Biochemist: The target is an Hpt domain-containing protein from Eubacteriales: MTIKQCYQAMGADFEEIFQRIPSEAMIRKFAVKFPEDKSFAELTKALEQGDVETAFRAAHTIKGLCLTLGFSHLTAPASELTELLRAGRLDGSEALYDQLAQAYNRTVELLRAVD

The starting nanobody, numbered sequentially, is: EVQLVESGGGVVQPGRSLRLSCAASGFISDDDAIHWVRQAPGKGLEWIGNIFLNGVAGYNPSLKSLVTISRDDSTNTLYLQMNSLRAEDTAIYYCARSSFAGFADPSYFESWGKGTLVTVSS

A model of the two together, with the target as the first chain:
Amino acid sequence: MTIKQCYQAMGADFEEIFQRIPSEAMIRKFAVKFPEDKSFAELTKALEQGDVETAFRAAHTIKGLCLTLGFSHLTAPASELTELLRAGRLDGSEALYDQLAQAYNRTVELLRAVD
Amino acid sequence: EVQLVESGGGVVQPGRSLRLSCAASGFISDDDAIHWVRQAPGKGLEWIGNIFLNGVAGYNPSLKSLVTISRDDSTNTLYLQMNSLRAEDTAIYYCARSSFAGFADPSYFESWGKGTLVTVSS
């Protein structure tokens, strides 16, 4: 599928990112790299270890990537988790992580189908 | 280390045009974007737009008709052309680099210039 079709399938707004990056080829280039970014795996590991500082940095990076790429379906759970971790808290992070992980895994599956 | 230096600010009359410069030094990747951002007195940061090394430029939709961002490869200088200036365009204008393209949230920008002041006053 095309990158435009991929954005439609994930419920993201392709035209919003096109205003910032008016090149479909560049959007495709950056979007297909999202599954290769290590921040989600680092977030998972840091939360399992109770390492709030590392988890915060990873969640903050994921939020930044989602905002840049226009992955609005990921932005809310990523933002909520980032703010919880910024406050130094782990209570409630498991539920937010589960929401983020479900949406992340779906997004990665769709991006791997881009030609 | 990337360093960015803005210039070209000053006092201008309403309705005039002004071109700001951002001299960049250091390594800038093909994936990096250089942004123009402004901060009016008492206000938060407002993203104006960005440009990539290949010349592709993106803009804040509310400012798109008033501004043009360009790049001169030979001098590694970026420009912000502003037209039909109004009092509300009075601000400190910054250039900044991000390592992730198309980013409109300044909290993620990595390298900032010190800014150049533009005052639009009759």

Structural biologist: Every structure and effect here is a computer prediction, with nothing measured in a lab.

Biochemist: What do the nanobody substitutions Asp31Glu in CDR1, Val56Arg in CDR2 and Tyr108Ser in CDR3 do?

Structural biologist: Predicted binding is greatly reduced. Originally, Asp31 forms salt bridges with target Lys29 and Lys33, Val56 rests on target Pro22 and Met26, and Tyr108 hydrogen-bonds to the backbone of target His60. The variant has no reliable placement, and no single substitution can be blamed. The starting design remains the template, the best so far.

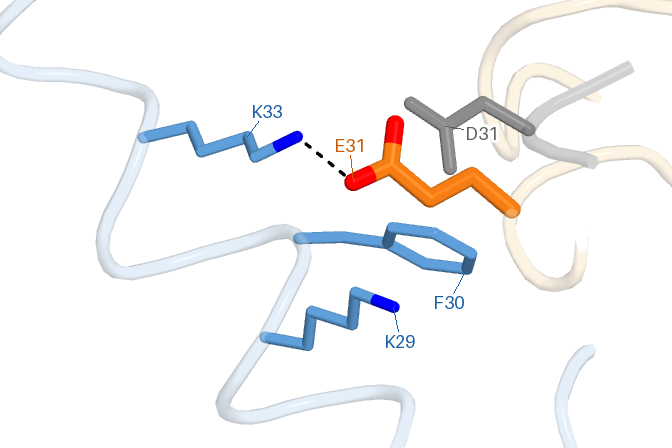
Asp31Glu beside target Lys29, Phe30 and Lys33, with the old side chain gray, the new one orange and target residues blue. In every panel, a dashed line is a polar contact in that particular model; the text follows the consensus of the predictions, so the two can differ.

Biochemist: What about Phe100Leu with Tyr108Pro, both in CDR3?

Structural biologist: Predicted affinity is much lower. Phe100 normally lies against target Leu65, Thr68 and Leu69. Leucine may cover that patch less well, and proline may bend the loop, but the variant's position is too uncertain to tell.

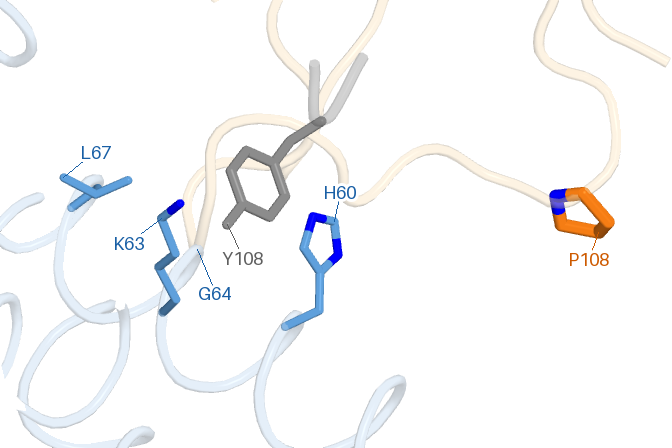
Tyr108Pro, superimposed on the template's pose, near target His60 and Gly64.

Biochemist: And Tyr108Asp alone?

Structural biologist: It is predicted to be helpful, and becomes the template. The contacts don't explain why: tyrosine's hydrogen bond and packing at target His60 and Gly64 give way to a glancing touch on His60, and binder Asp31 loses its salt bridge to target Lys29.

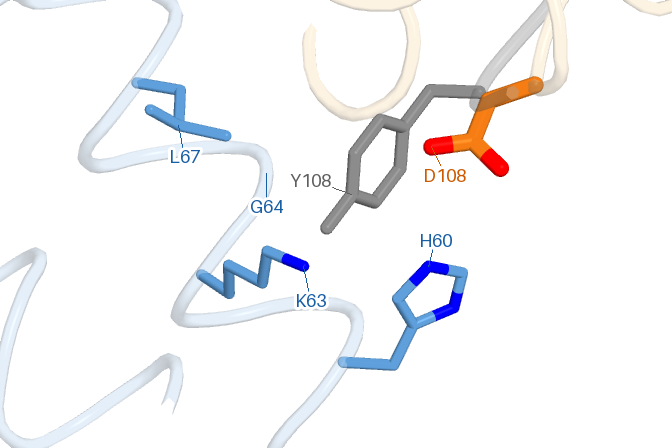
Tyr108Asp with target His60, Lys63, Gly64 and Leu67.

Biochemist: The next round combines Asn50Asp in CDR2 with Phe100Tyr and Ala101Leu in CDR3. What happens?

Structural biologist: Predicted binding is sharply reduced, with no dependable complex. In the template, Asn50 hydrogen-bonds to the backbone of target Arg20, while Phe100 and Ala101 both meet target Leu65. A new charge could upset that bond, or extra bulk could crowd the hydrophobic patch.

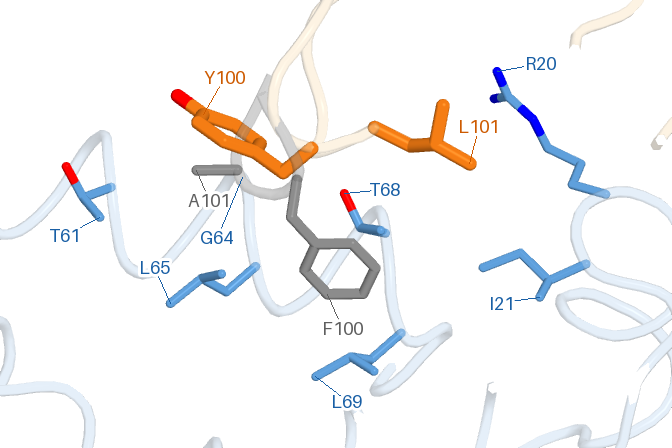
Phe100Tyr and Ala101Leu, overlaid on the template's pose, near target Leu65, Thr68 and Leu69.

Biochemist: How do Val56Leu and Asp108Asn fare?

Structural biologist: They are predicted to be very harmful. Leu56 adds target Ile21 to valine's contacts, and Asn108 still just grazes target His60. Other contacts appear, but the backbones of binder Phe100 and Phe103 lose hydrogen bonds to target Thr68 and Arg20, respectively, suggesting a shifted fit.

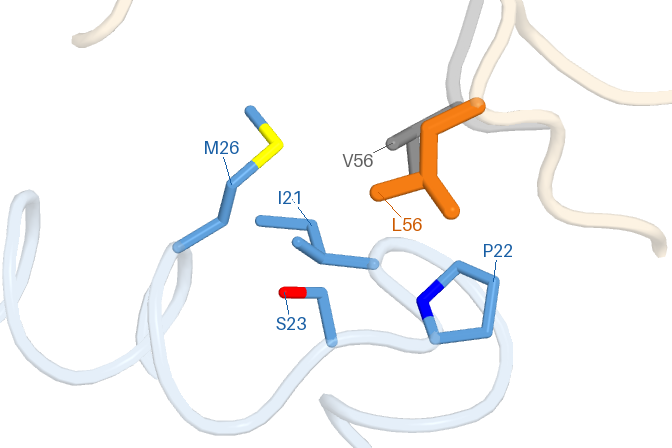
Val56Leu beside target Ile21, Pro22, Ser23 and Met26.

Biochemist: What of Val56Tyr with Gly58Ala, both in CDR2?

Structural biologist: Predicted affinity is far lower. Tyr56 gains a hydrogen bond to target Ser23 but leaves target Pro22. Ala58 presses on target Arg20, which glycine only brushed, and binder Asn50 loses its bond to that residue. The larger pair may push the loop out of place.

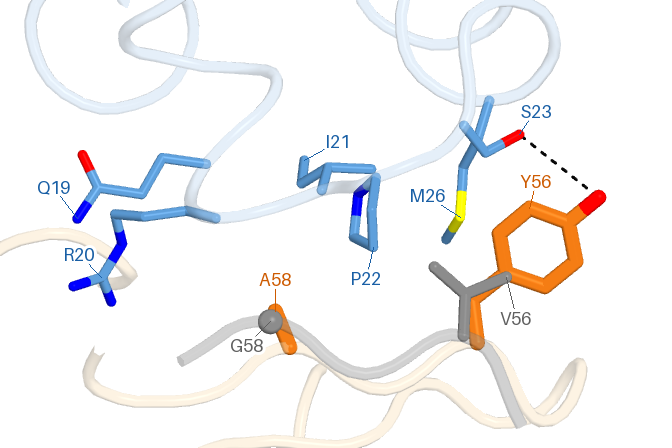
Val56Tyr and Gly58Ala near target Arg20, Pro22, Ser23 and Met26.

Biochemist: And Asp31Glu, Val56Pro and Ala57Gly together?

Structural biologist: Predicted binding is reduced, although each position keeps its contacts. Elsewhere, binder Asp30 gains a salt bridge to target Lys29, but binder Asn50 and Phe103 lose their hydrogen bonds to target Arg20. Proline and glycine alter backbone flexibility, which might unsettle CDR2.

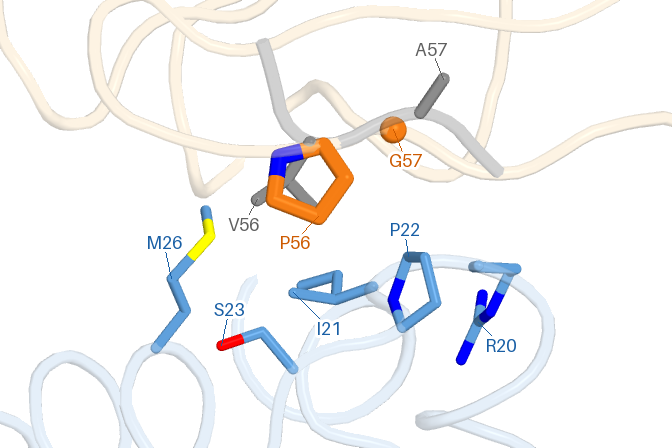
Val56Pro and Ala57Gly with target Arg20, Pro22, Ser23 and Met26.

Biochemist: What does Asn50Gln do by itself?

Structural biologist: It is predicted to be harmful. Glutamine keeps the hydrogen bond to the backbone of target Arg20, and binder Asp31 even regains its salt bridge to target Lys29. The contacts offer no explanation, though a longer side chain may cost more to hold still.

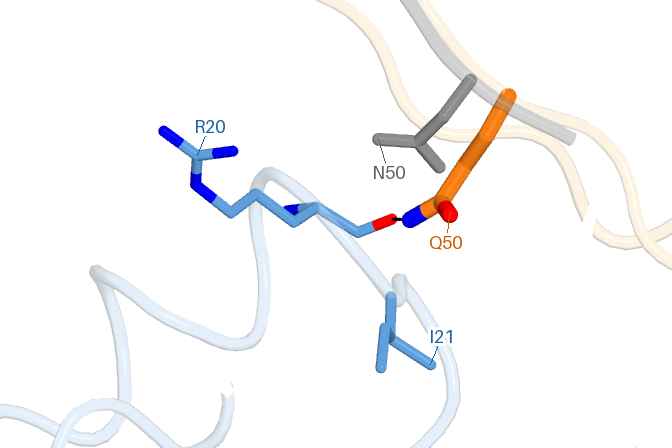
Asn50Gln beside target Arg20 and Ile21.

Biochemist: How about Val56Asn with Asp108Ser?

Structural biologist: Predicted affinity is much lower, and no trustworthy arrangement emerges. Polar asparagine may suit target Pro22 and Met26 less than valine does, while serine removes the charge near target His60. Either could matter.

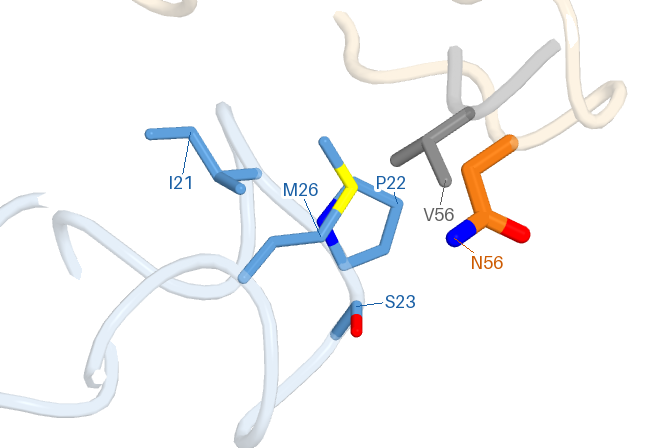
Val56Asn near target Ile21, Pro22, Ser23 and Met26.

Biochemist: What comes of Pro106Ile and Asp108Glu in CDR3?

Structural biologist: Predicted binding is improved, and both enter the template. Glu108 hydrogen-bonds to target His60, which the shorter aspartate hardly reached, although binder Phe103 loses its backbone bond to target Arg20. Neither residue at binder position 106 touches the target consistently, but removing proline could reshape the loop, so glutamate can't take sole credit.

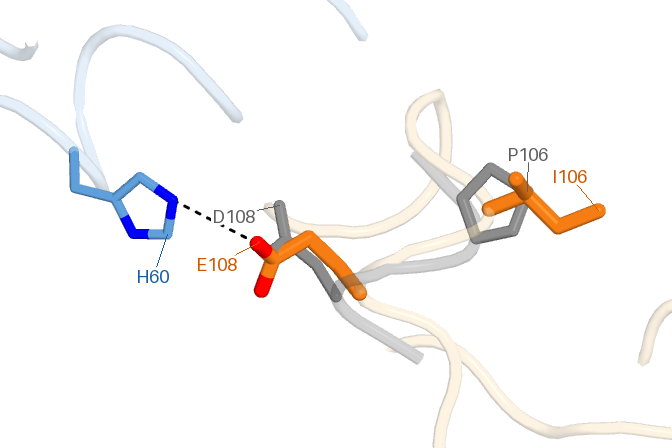
Asp108Glu and Pro106Ile with target His60.

Biochemist: And Ala104Pro, in the same loop?

Structural biologist: That is predicted to be very harmful. Ala104 sits against target Leu67, whereas the variant cannot be placed with confidence. Proline restricts the backbone and lacks an amide hydrogen, so it may prevent the shape CDR3 needs.

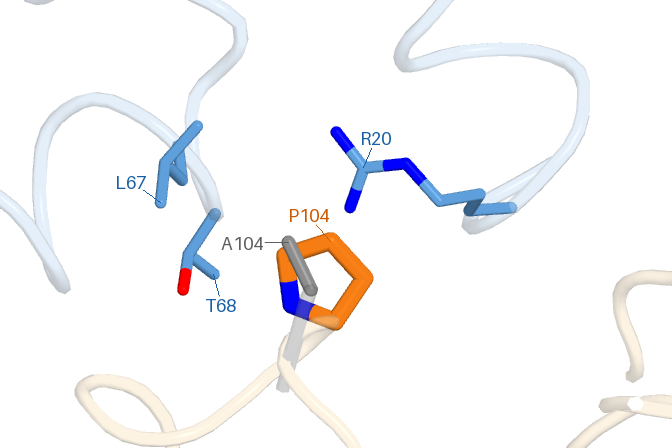
Ala104Pro near target Arg20, Leu67 and Thr68.

Biochemist: What about Asn54Val in CDR2 with Ala101Ser and Phe103Tyr in CDR3?

Structural biologist: Predicted affinity is far lower. In the template, Asn54 touches target Met26, Ala101 meets target Leu65, and Phe103 lies against target Arg20, Ile21 and Thr68. New hydroxyls may be poorly accommodated on this partly nonpolar surface, but there is no reliable complex to check.

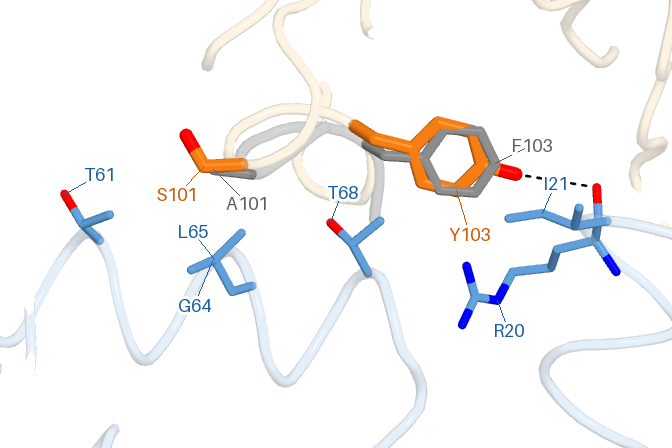
Phe103Tyr and Ala101Ser beside target Arg20, Ile21, Leu65 and Thr68.

Biochemist: How does the round with Asp31Arg, Phe103Met and Ala104Val go?

Structural biologist: Predicted affinity is higher, and all three join the template. Met103 keeps phenylalanine's packing partners and recovers the backbone hydrogen bond to target Arg20. Val104 reaches target Arg20 as well as Leu67. Arg31 stays on target Phe30 but loses the salt bridge to target Lys33, while binder Asp30 pairs with target Lys29. CDR3 may fit more snugly, though the contributions can't be separated.

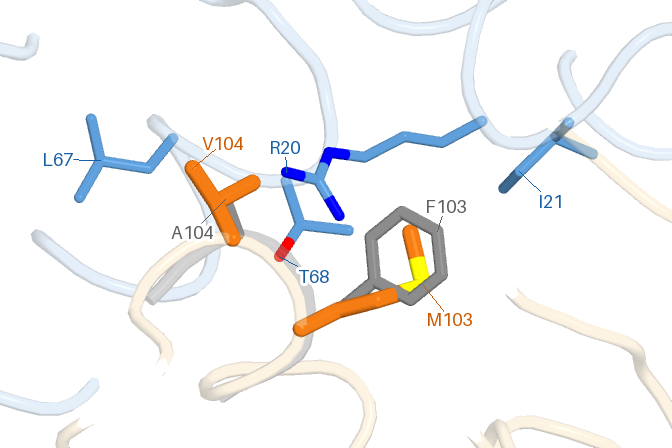
Phe103Met and Ala104Val with target Arg20, Ile21, Leu67 and Thr68.

Biochemist: What follows from Arg31Glu, Val104Gly and Glu108Gly?

Structural biologist: Predicted binding is reduced. Glu31 restores the salt bridge to target Lys33, and the Gly104 backbone bonds to target Thr68. Those gains apparently don't offset the losses, which include valine's packing, Glu108's bond to target His60 and binder Met103's bond to target Arg20.

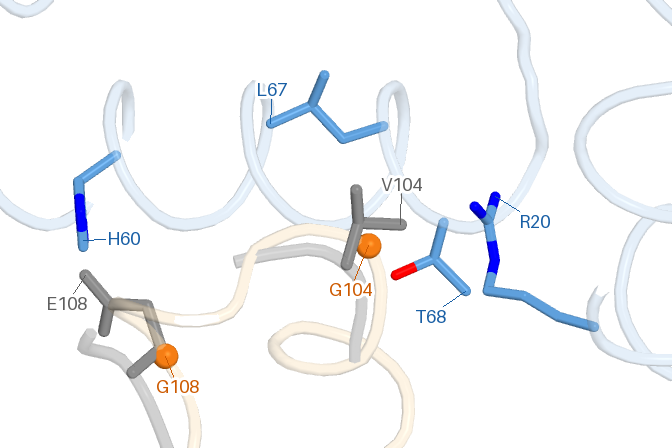
Val104Gly and Glu108Gly near target Arg20, His60, Leu67 and Thr68.

Biochemist: And Phe100Trp on its own?

Structural biologist: It is predicted to be strongly harmful. Tryptophan retains phenylalanine's contacts with target Phe30, Leu65, Thr68 and Leu69 and adds Ile21, so lost contacts aren't the explanation. The bigger ring may strain the fit; touching more of the target need not help.

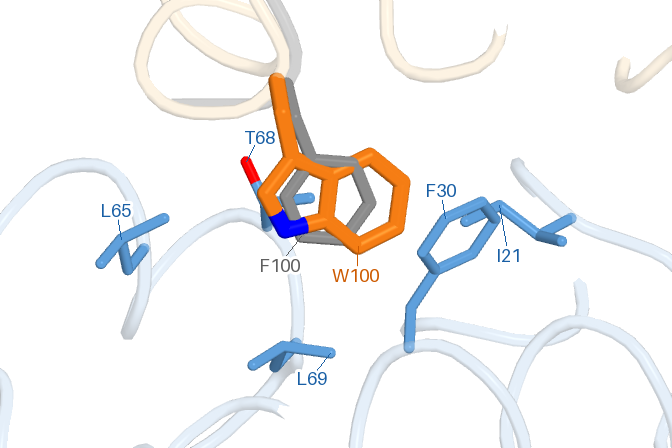
Phe100Trp among target Ile21, Phe30, Leu65, Thr68 and Leu69.

Biochemist: What do Phe52Met and Val56Tyr do in CDR2?

Structural biologist: Predicted binding is greatly reduced, leaving the nanobody's position uncertain. In the template, Phe52 covers target Ile21 and Met26, and Val56 covers target Pro22 and Met26. Both rounds containing Tyr56 fare badly, suggesting it is too bulky, but neither isolates it.

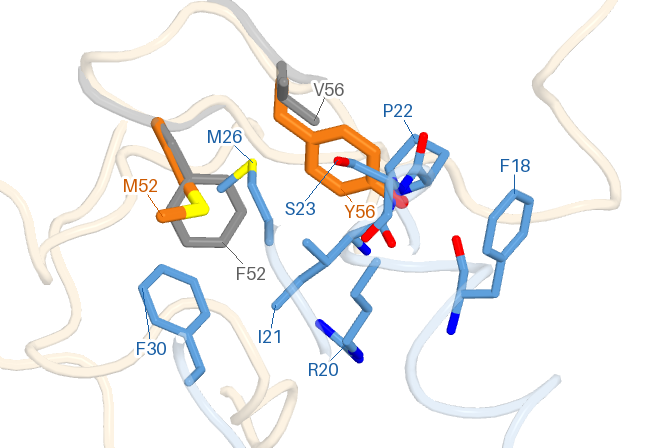
Val56Tyr and Phe52Met, superimposed on the template's pose, near target Ile21, Pro22 and Met26.

Biochemist: How about Phe100Thr with Ala101Thr?

Structural biologist: Predicted affinity is much lower, with no convincing complex. Threonine probably cannot fill the hydrophobic space Phe100 occupies, and its branch may crowd target Gly64 and Leu65, where Ala101 sits.

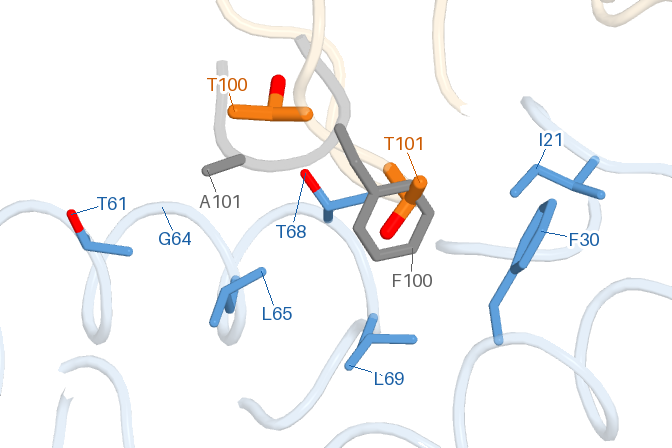
Phe100Thr and Ala101Thr, overlaid on the template's pose, near target Phe30, Gly64, Leu65 and Thr68.

Biochemist: Which design is best overall?

Structural biologist: The template carrying Asp31Arg, Phe103Met, Ala104Val, Pro106Ile and Tyr108Glu. Its predicted affinity is far higher than the starting design's, and its interface is modelled with confidence. Its sequence is: EVQLVESGGGVVQPGRSLRLSCAASGFISDRDAIHWVRQAPGKGLEWIGNIFLNGVAGYNPSLKSLVTISRDDSTNTLYLQMNSLRAEDTAIYYCARSSFAGMVDISEFESWGKGTLVTVSS

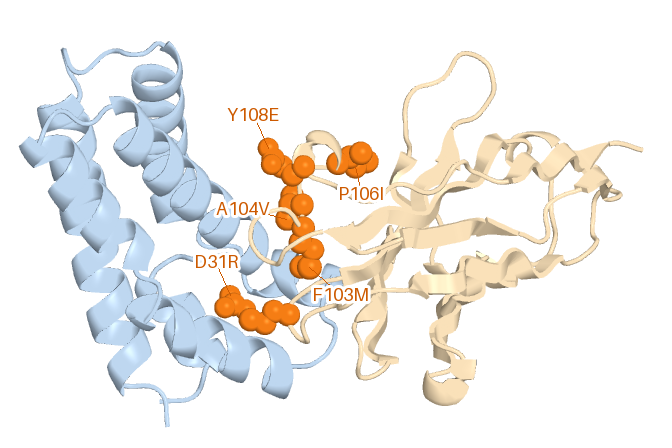
The final complex, with the target pale blue, the binder pale orange and side chains that differ from the start as orange spheres.

Biochemist: So what does this target want from a binder?

Structural biologist: The predictions favor closely sized hydrophobic side chains in CDR3: Phe100 against target Phe30, Leu65, Thr68 and Leu69, small Ala101 against target Gly64 and Leu65, and Met103 and Val104 around target Arg20. They also prefer an acidic residue to tyrosine at binder position 108, where glutamate reaches target His60.

In CDR2, they favor keeping Phe52, Asn54 and Val56 around target Met26, and the short amide of Asn50 on the backbone of target Arg20. Binder Trp47 on target Arg20, binder Tyr59's backbone bond to target Gln19 and binder Asp30's salt bridge to target Lys29 add support, though none is varied. A salt bridge from binder position 31 appears dispensable.

The clearest things to avoid, from single substitutions in the binder, are tryptophan at 100, proline at 104 and glutamine at 50. Every replacement of binder Val56 or Ala101 also comes with lower predicted affinity, though always alongside other changes.